A lone proline sits among the lysines and hydrophobic side chains of a helical patch on our target, a DUF1330 domain-containing protein from Citrobacter sp. C1. We begin with a helical minibinder of 66 residues.

Here is the target: MFKKNLLVVLTACTLIFTSAAPAHSVEVTSHAYVIANYDIKDPTIYQKYKDVAGPLVQKYNGKVTVFNESVKAKEGRPHSLFAIAEFPSIEYAERFYNSPEYTAVKKLRVASTDGWVIITKGN

And here is the starting binder: NSDEKERKEFLAAARKFLEKYFDDKDDIEEIVRSFEEAIKEDPEAFPEYKELFAKIMKIFEDAASQ

Modelled complex:
């Protein structure tokens, strides 16, 4: 349960790969996706999450490729909000999700929504 | 040694600060463990993790003022 508030500008802390290119081979890896489907229960708290989560995805080398607060259900009973953050690999997606920043910030999402989040490799 | 003591003191202070904003002890411990594991994985980055925690606390402080 979250009883208090937030707001931050997170300075980009880039994971610095060594500049020793091309000292190691470039391996082609599948992109990975953090996928979310949930209903917003507390819009005020959720907005604070939204303001910080986007920049945090970018800090961890991802990008939000889908964000829709009111999806059109074709079959089943999905929640209304659907979001996808794309990362260069499963390792990047896991690094974002398990980061100290996101571990703290995601509590705002959990407190303000009902639904699910998954991580999956792409093709 | 003093590095281990300093890390323990940081984590204790972080826990105490988070108690201002979270009722659920499991949520607090999940955050604290995430910092502990990050520092263990890269001990030389401890100063950066302290700075990062401060930025996150700014998030929670600003939210509390809404």
């Amino acid at each position: 349960m979250f009883k208090k508030n937030l707001l931050v500008v997170l300075t980009a802390c880039t994971l610095i790969f060594t500049s020793a290119a091309p000292a190691h081979s470039v391996e082609v890896t599948s992109h990975a996706y953090v996928i979310a489907n949930y209903d917003i229960k507390d819009p005020t708290i959720y907005q604070k999450y939204k303001d910080v989560a986007g920049p945090l995805v970018q800090k961890y080398n991802g990008k939000v490729t889908v964000f829709n607060e009111s999806v059109k259900a074709k079959e089943g009973r999905p929640h209304s909000l659907f979001a996808i953050a794309e990362f260069p690999s499963i390792e990047y997606a896991e690094r974002f999700y398990n980061s100290p920043e996101y571990t703290a910030v995601k509590k705002l999402r959990v407190a303000s929504t009902d639904g699910w989040v998954i991580i999956t490799k792409g093709n | 040694n003093s590095d281990e003591k300093e890390r323990k003191e940081f984590l204790a202070a972080a826990r105490k600060f988070l108690e201002k904003y979270f009722d659920d002890k499991d949520d607090i411990e999940e955050i604290v463990r995430s910092f502990e594991e990050a520092i263990k994985e890269d001990p030389e980055a401890f100063p950066e993790y302290k700075e990062l925690f401060a930025k996150i606390m700014k998030i929670f402080e600003d939210a509390a003022s809404q």

Every structure and binding effect we discuss is inferred by computation, and none is observed experimentally. Each variant is made from the running best and compared with it. At first that is the starting design, which the modelling cannot place reliably on the target.

## Variant 1: I56S

We start with I56S, and the predicted effect is negative. A branched hydrophobic side chain in the binder's third helix becomes small and polar. Neither design has a dependable pose, so we cannot point to a lost contact.

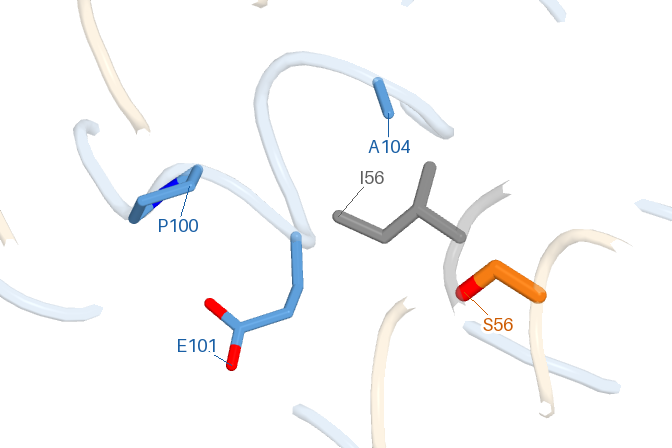
I56S is shown with the old side chain in gray, the new one in orange, and target Pro100, Glu101 and Ala104 in blue. Dashes in these pictures mark polar contacts in a single prediction; the discussion ignores those that don't recur across predictions.

## Variant 2: D23S+D24V

D23S+D24V is predicted to impair binding. The pair removes neighbouring negative charges from a binder loop. With the placement unresolved, contacts offer no explanation.

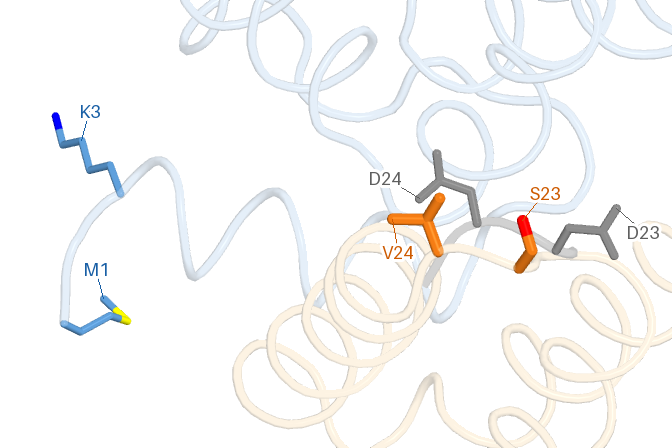
D23S+D24V appears with target Met1 and Lys3.

## Variant 3: F22M+F60Y

With F22M+F60Y, predicted binding is about the same. The binder's loop trades a ring for flexible methionine, and a ring in its third helix gains a hydroxyl. The pose stays uncertain, and we keep the starting design.

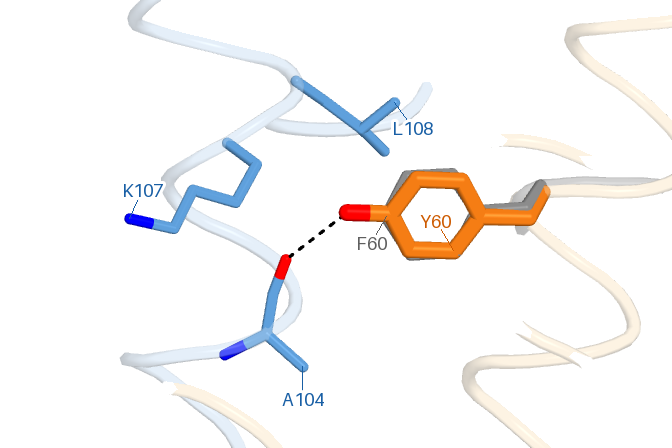
F60Y is drawn with target Ala104, Lys107 and Leu108, the old binder overlaid on the new pose.

## Variant 4: Y21K+D62N

Y21K+D62N has a negative predicted effect. These mutations, in the first and third helices, both make the binder less negative. That might suit a lysine-rich patch poorly, but we have no trustworthy pose to check.

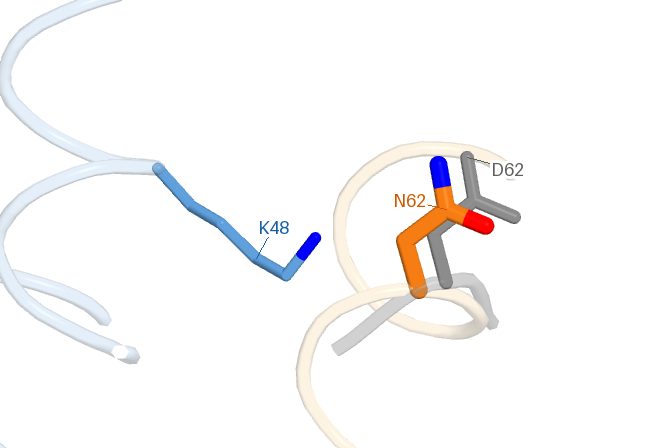
D62N is drawn with target Lys48, the old binder overlaid on the new pose.

## Variant 5: I56A

Next is I56A, which is predicted to impair binding. Alanine is nonpolar and suits helices, yet like serine it falls short at binder position 56. Lost bulk may be the common cause, though the contacts remain unknown.

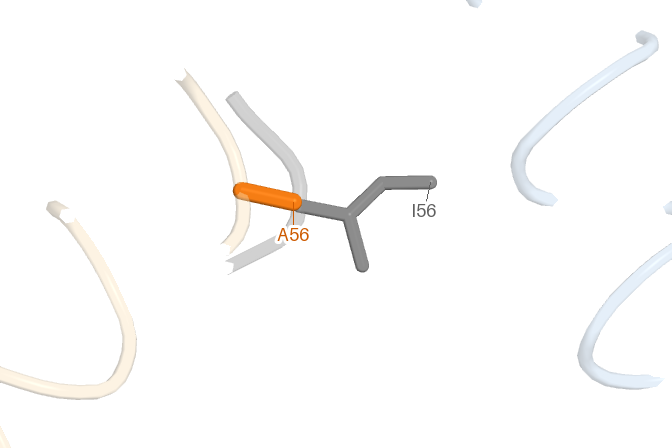
I56A is shown with the old binder overlaid on the new pose and no target residue near enough to draw.

## Variant 6: I31V

For I31V, the predicted effect is negative. This side chain in the binder's second helix stays branched and hydrophobic but loses a carbon. No reliable pose emerges.

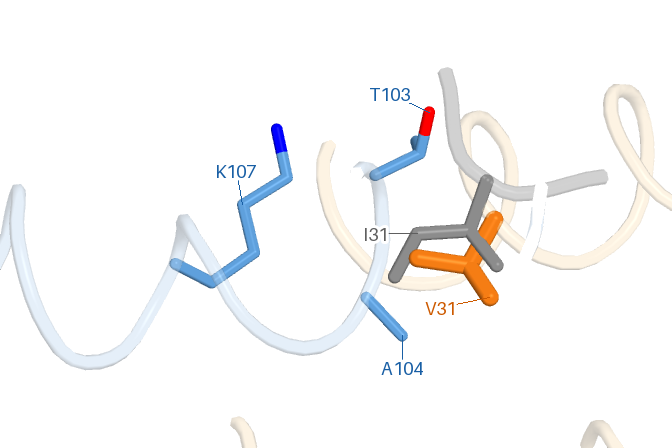
I31V appears with target Thr103, Ala104 and Lys107.

## Variant 7: I31H

I31H is predicted to impair binding too, again without a settled pose. Neither a shorter chain nor a polar ring matches the binder's Ile31, which suggests that its size and hydrophobicity matter.

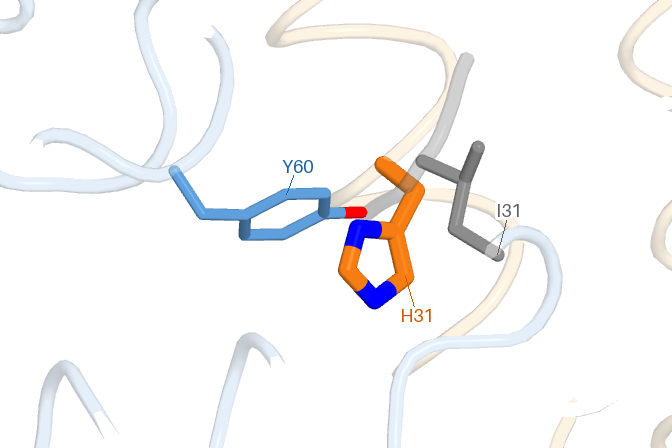
I31H is drawn with target Tyr60, the old binder overlaid on the new pose.

## Variant 8: F35H+D62K

The prediction for F35H+D62K is negative. The binder's second helix takes a more polar ring, and its third has a charge reversed. We can neither separate these mutations nor trust the placement.

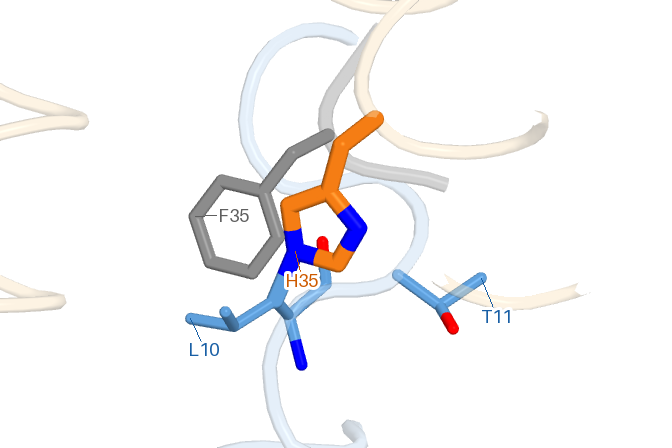
F35H is drawn with target Leu10 and Thr11, the old binder overlaid on the new pose.

## Variant 9: L52S

Now L52S, which is predicted to improve binding greatly. With leucine at this position in its third helix, the binder has no dependable pose. With serine it has one, in which Ser52 lies against target Glu101 and hydrogen-bonds to it. A small hydroxyl-bearing side chain is plausibly a better neighbour for a carboxylate than a bulky hydrocarbon. We carry L52S forward in the running best.

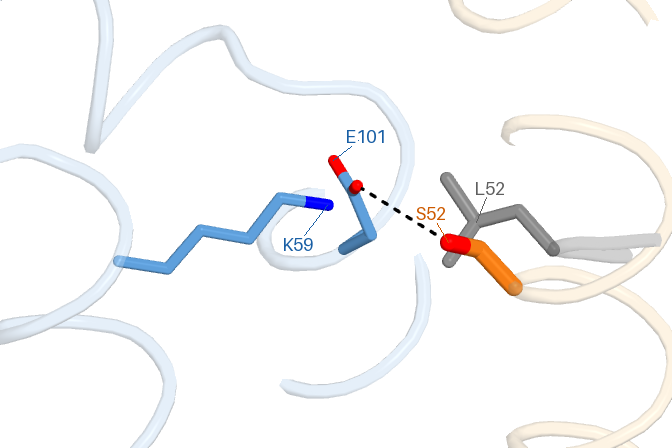
L52S appears with target Lys59 and Glu101.

## Variant 10: D23W

D23W has a strongly negative predicted effect. Neither aspartate nor tryptophan keeps a steady hold on the target from this binder loop. The pose moves, and binder Tyr49 gains contact with target Glu101, which does not explain the decline.

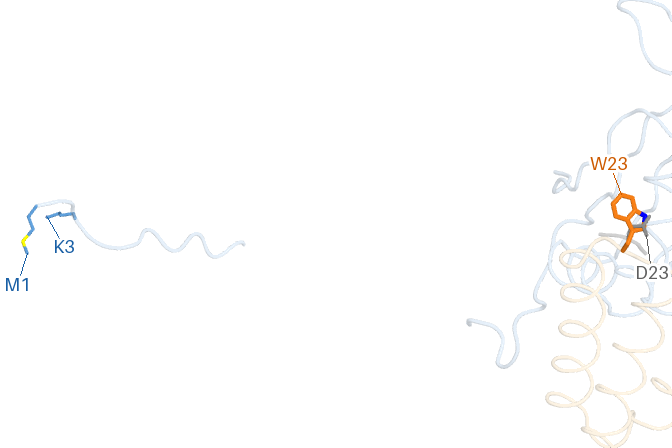
D23W is shown with target Met1 and Lys3.

## Variant 11: K20Y+F60M

K20Y+F60M is predicted to impair binding sharply. Position 20, in the binder's first helix, makes no lasting target contact either way. Binder Phe60 spans target Ala104 and Leu108, whereas methionine reaches only Leu108, in a shifted pose. Losing the ring is a plausible cause, but the pair does not isolate it.

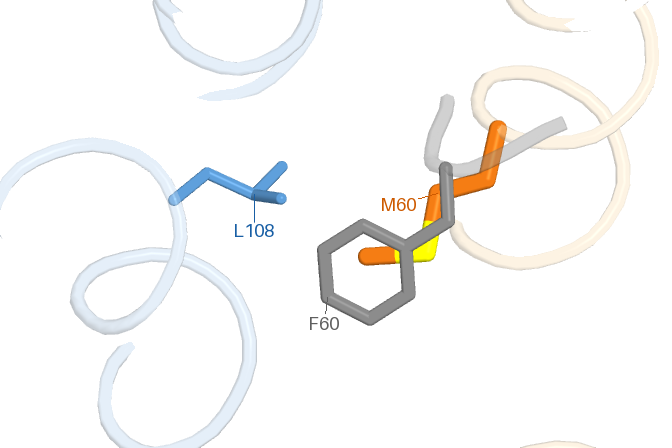
F60M is drawn with target Leu108, the old binder overlaid on the new pose.

## Variant 12: A64N

With A64N, the predicted effect is negative. The pose shifts, although neither residue consistently touches the target. Asparagine favors helices less than alanine does, so it may loosen the end of the binder's third helix.

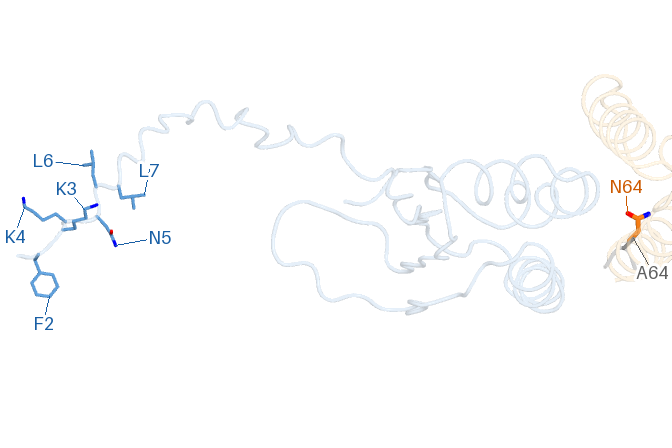
A64N appears with the target stretch from Phe2 to Leu7.

## Variant 13: D23E+F35S

For D23E+F35S, the prediction is strongly negative. In the running best, binder Asp23 has no regular target partner, while Phe35 rests on target Pro100. The variant can no longer be placed reliably. Aromatic rings pack well against proline, so F35S is a natural suspect, though D23E may contribute.

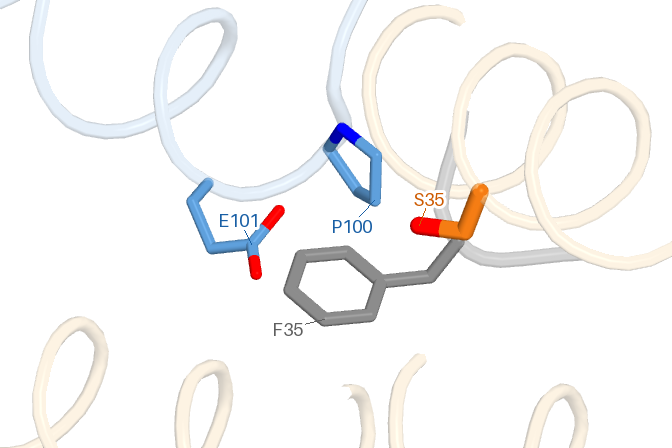
F35S is shown with target Pro100 and Glu101.

## Variant 14: F22E+E61I

F22E+E61I is predicted to impair binding severely. Binder Phe22 leans on target Lys107, and glutamate loses that contact despite its complementary charge. Position 61, in the binder's third helix, has no steady target contact before or after. The pose changes, and binder Ile56 parts from target Val105. Either mutation could be responsible.

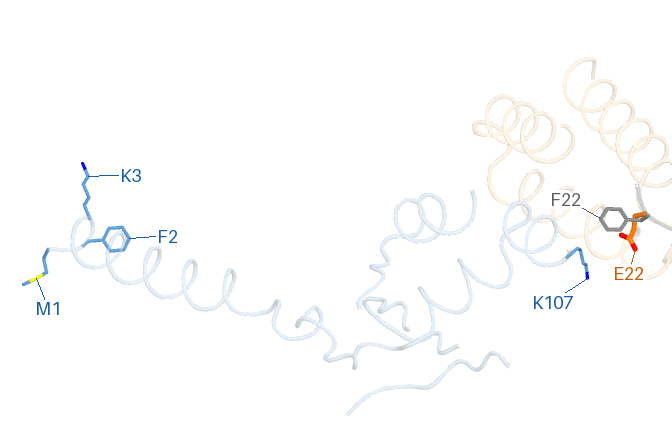
F22E appears with target Met1, Phe2, Lys3 and Lys107.

## Variant 15: F60A

F60A has a large negative predicted effect. The binder's packing against target Ala104 and Leu108 disappears at this position, the pose moves, and binder Gln66 loses target Thr44. Here position 60 changes alone, which gives us firmer grounds to infer that this hydrophobic surface needs a large side chain to cover it.

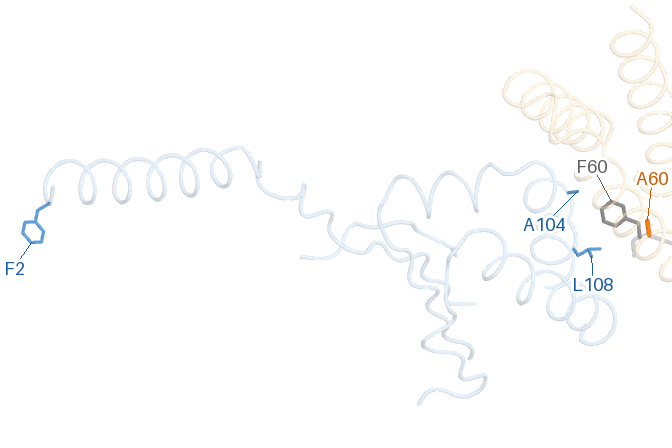
F60A is shown with target Phe2, Ala104 and Leu108.

## Variant 16: D27K

D27K is predicted to impair binding greatly. Asp27, in the binder's second helix, sits against target Lys107 and forms a salt bridge with it. With lysine there, no dependable pose remains. The likely reason is that attraction has become repulsion.

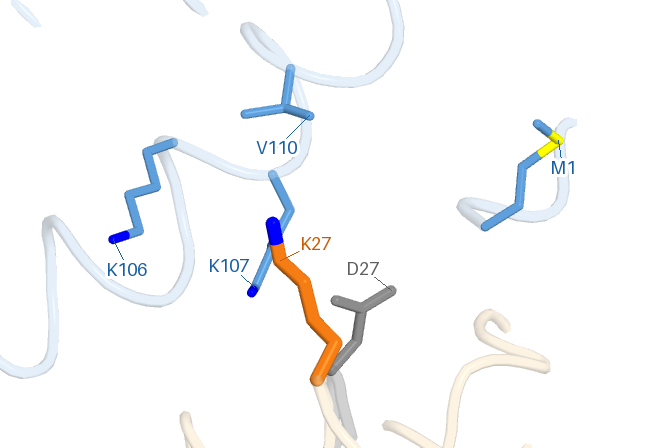
D27K is drawn with target Met1, Lys106, Lys107 and Val110, the variant overlaid on the earlier design's pose.

## Variant 17: S34A+A63V

For S34A+A63V, the predicted effect is positive. Ser34, in the binder's second helix, hydrogen-bonds to target Thr103 and the backbone of target Asn98. Alanine gives up those bonds but keeps the packing against target Pro100 and Thr103. In the binder's third helix, Ala63 touches target Lys48, and valine also reaches target Ile45. The pose shifts as well.

Added hydrophobic contact and alanine's preference for helices may outweigh the lost bonds, but we cannot divide the credit. Both mutations join L52S in the running best.

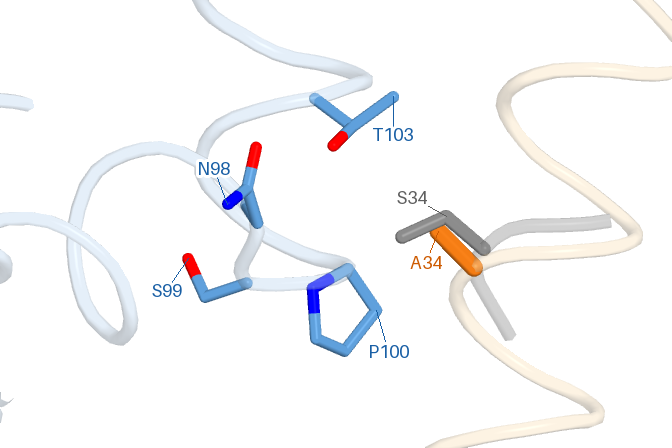
S34A appears with target Asn98, Ser99, Pro100 and Thr103.

## Variant 18: F22M

F22M leaves predicted binding essentially unchanged. Where binder Phe22 rests against target Lys107, methionine only grazes it, so close aromatic packing here appears dispensable. The running best keeps phenylalanine.

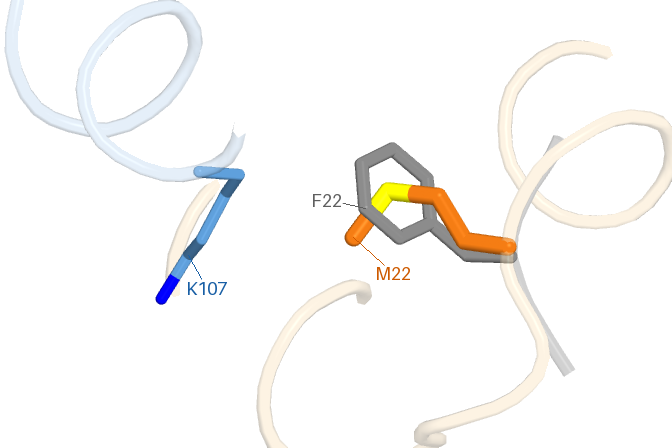
F22M is shown with target Lys107.

## Variant 19: I56V

I56V is predicted to impair binding. Binder Ile56 fits against target Glu101, Ala104 and Val105, while valine retains only Ala104. In the shifted pose, binder Ser52 recovers a hydrogen bond to Glu101 that the running best lacks, and binder Glu48 no longer sits close to that like charge. These gains apparently cannot offset the lost packing, a reading consistent with the earlier serine and alanine at position 56.

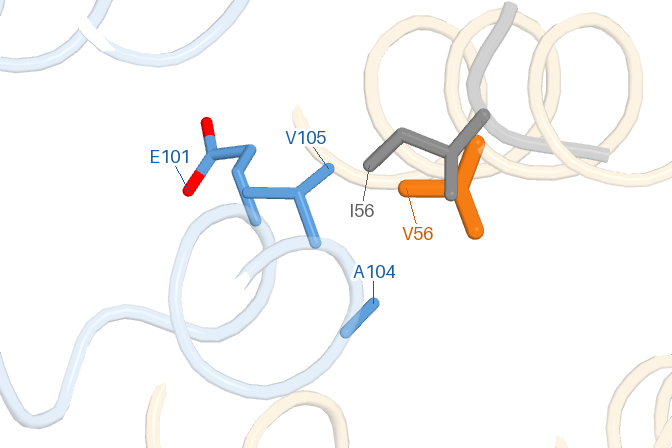
I56V appears with target Glu101, Ala104 and Val105.

## What this target wants

The best design overall carries S34A+L52S+A63V. It has a confidently modelled interface and is predicted to bind far better than the start.

Here is its sequence: NSDEKERKEFLAAARKFLEKYFDDKDDIEEIVRAFEEAIKEDPEAFPEYKESFAKIMKIFEDVASQ

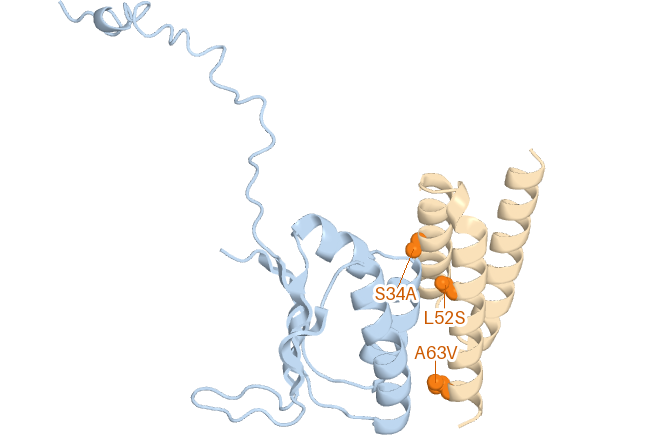
The final complex shows the target in pale blue, the binder in pale orange, and the side chains changed by S34A+L52S+A63V as orange spheres.

The predictions favor hydrophobic packing from the binder's second and third helices. Binder Ile56 covers target Glu101, Ala104 and Val105, and binder Phe60 covers target Ala104 and Leu108; both positions prefer bulk. Binder Ile31, which meets target Thr103, Ala104 and Lys107, is preferred to valine or histidine, although those comparisons precede a reliable pose.

Binder Ala34, Phe35, Ala38 and Tyr49 surround target Pro100 with methyl groups and aromatic rings. Farther along, binder Ile59 and Val63 lie against target Lys48, with Val63 extending to target Ile45. None of these positions is tested alone.

Beside that packing, the predictions favor acidic residues facing the target's lysines. The clearest case is binder Asp27 with target Lys107. The model also pairs binder Glu30 with target Lys106 and Lys107, and binder Glu48 with target Lys59. Next to target Glu101, small, polar serine is strongly favored over leucine at binder position 52. Its hydrogen bond is absent from the final model, so its size may be what counts.

The predictions argue against shrinking binder Ile31, Ile56 or Phe60, placing a positive charge at position 27, or assuming that residues without steady target contacts, such as binder Asp23 and Ala64, are free to change.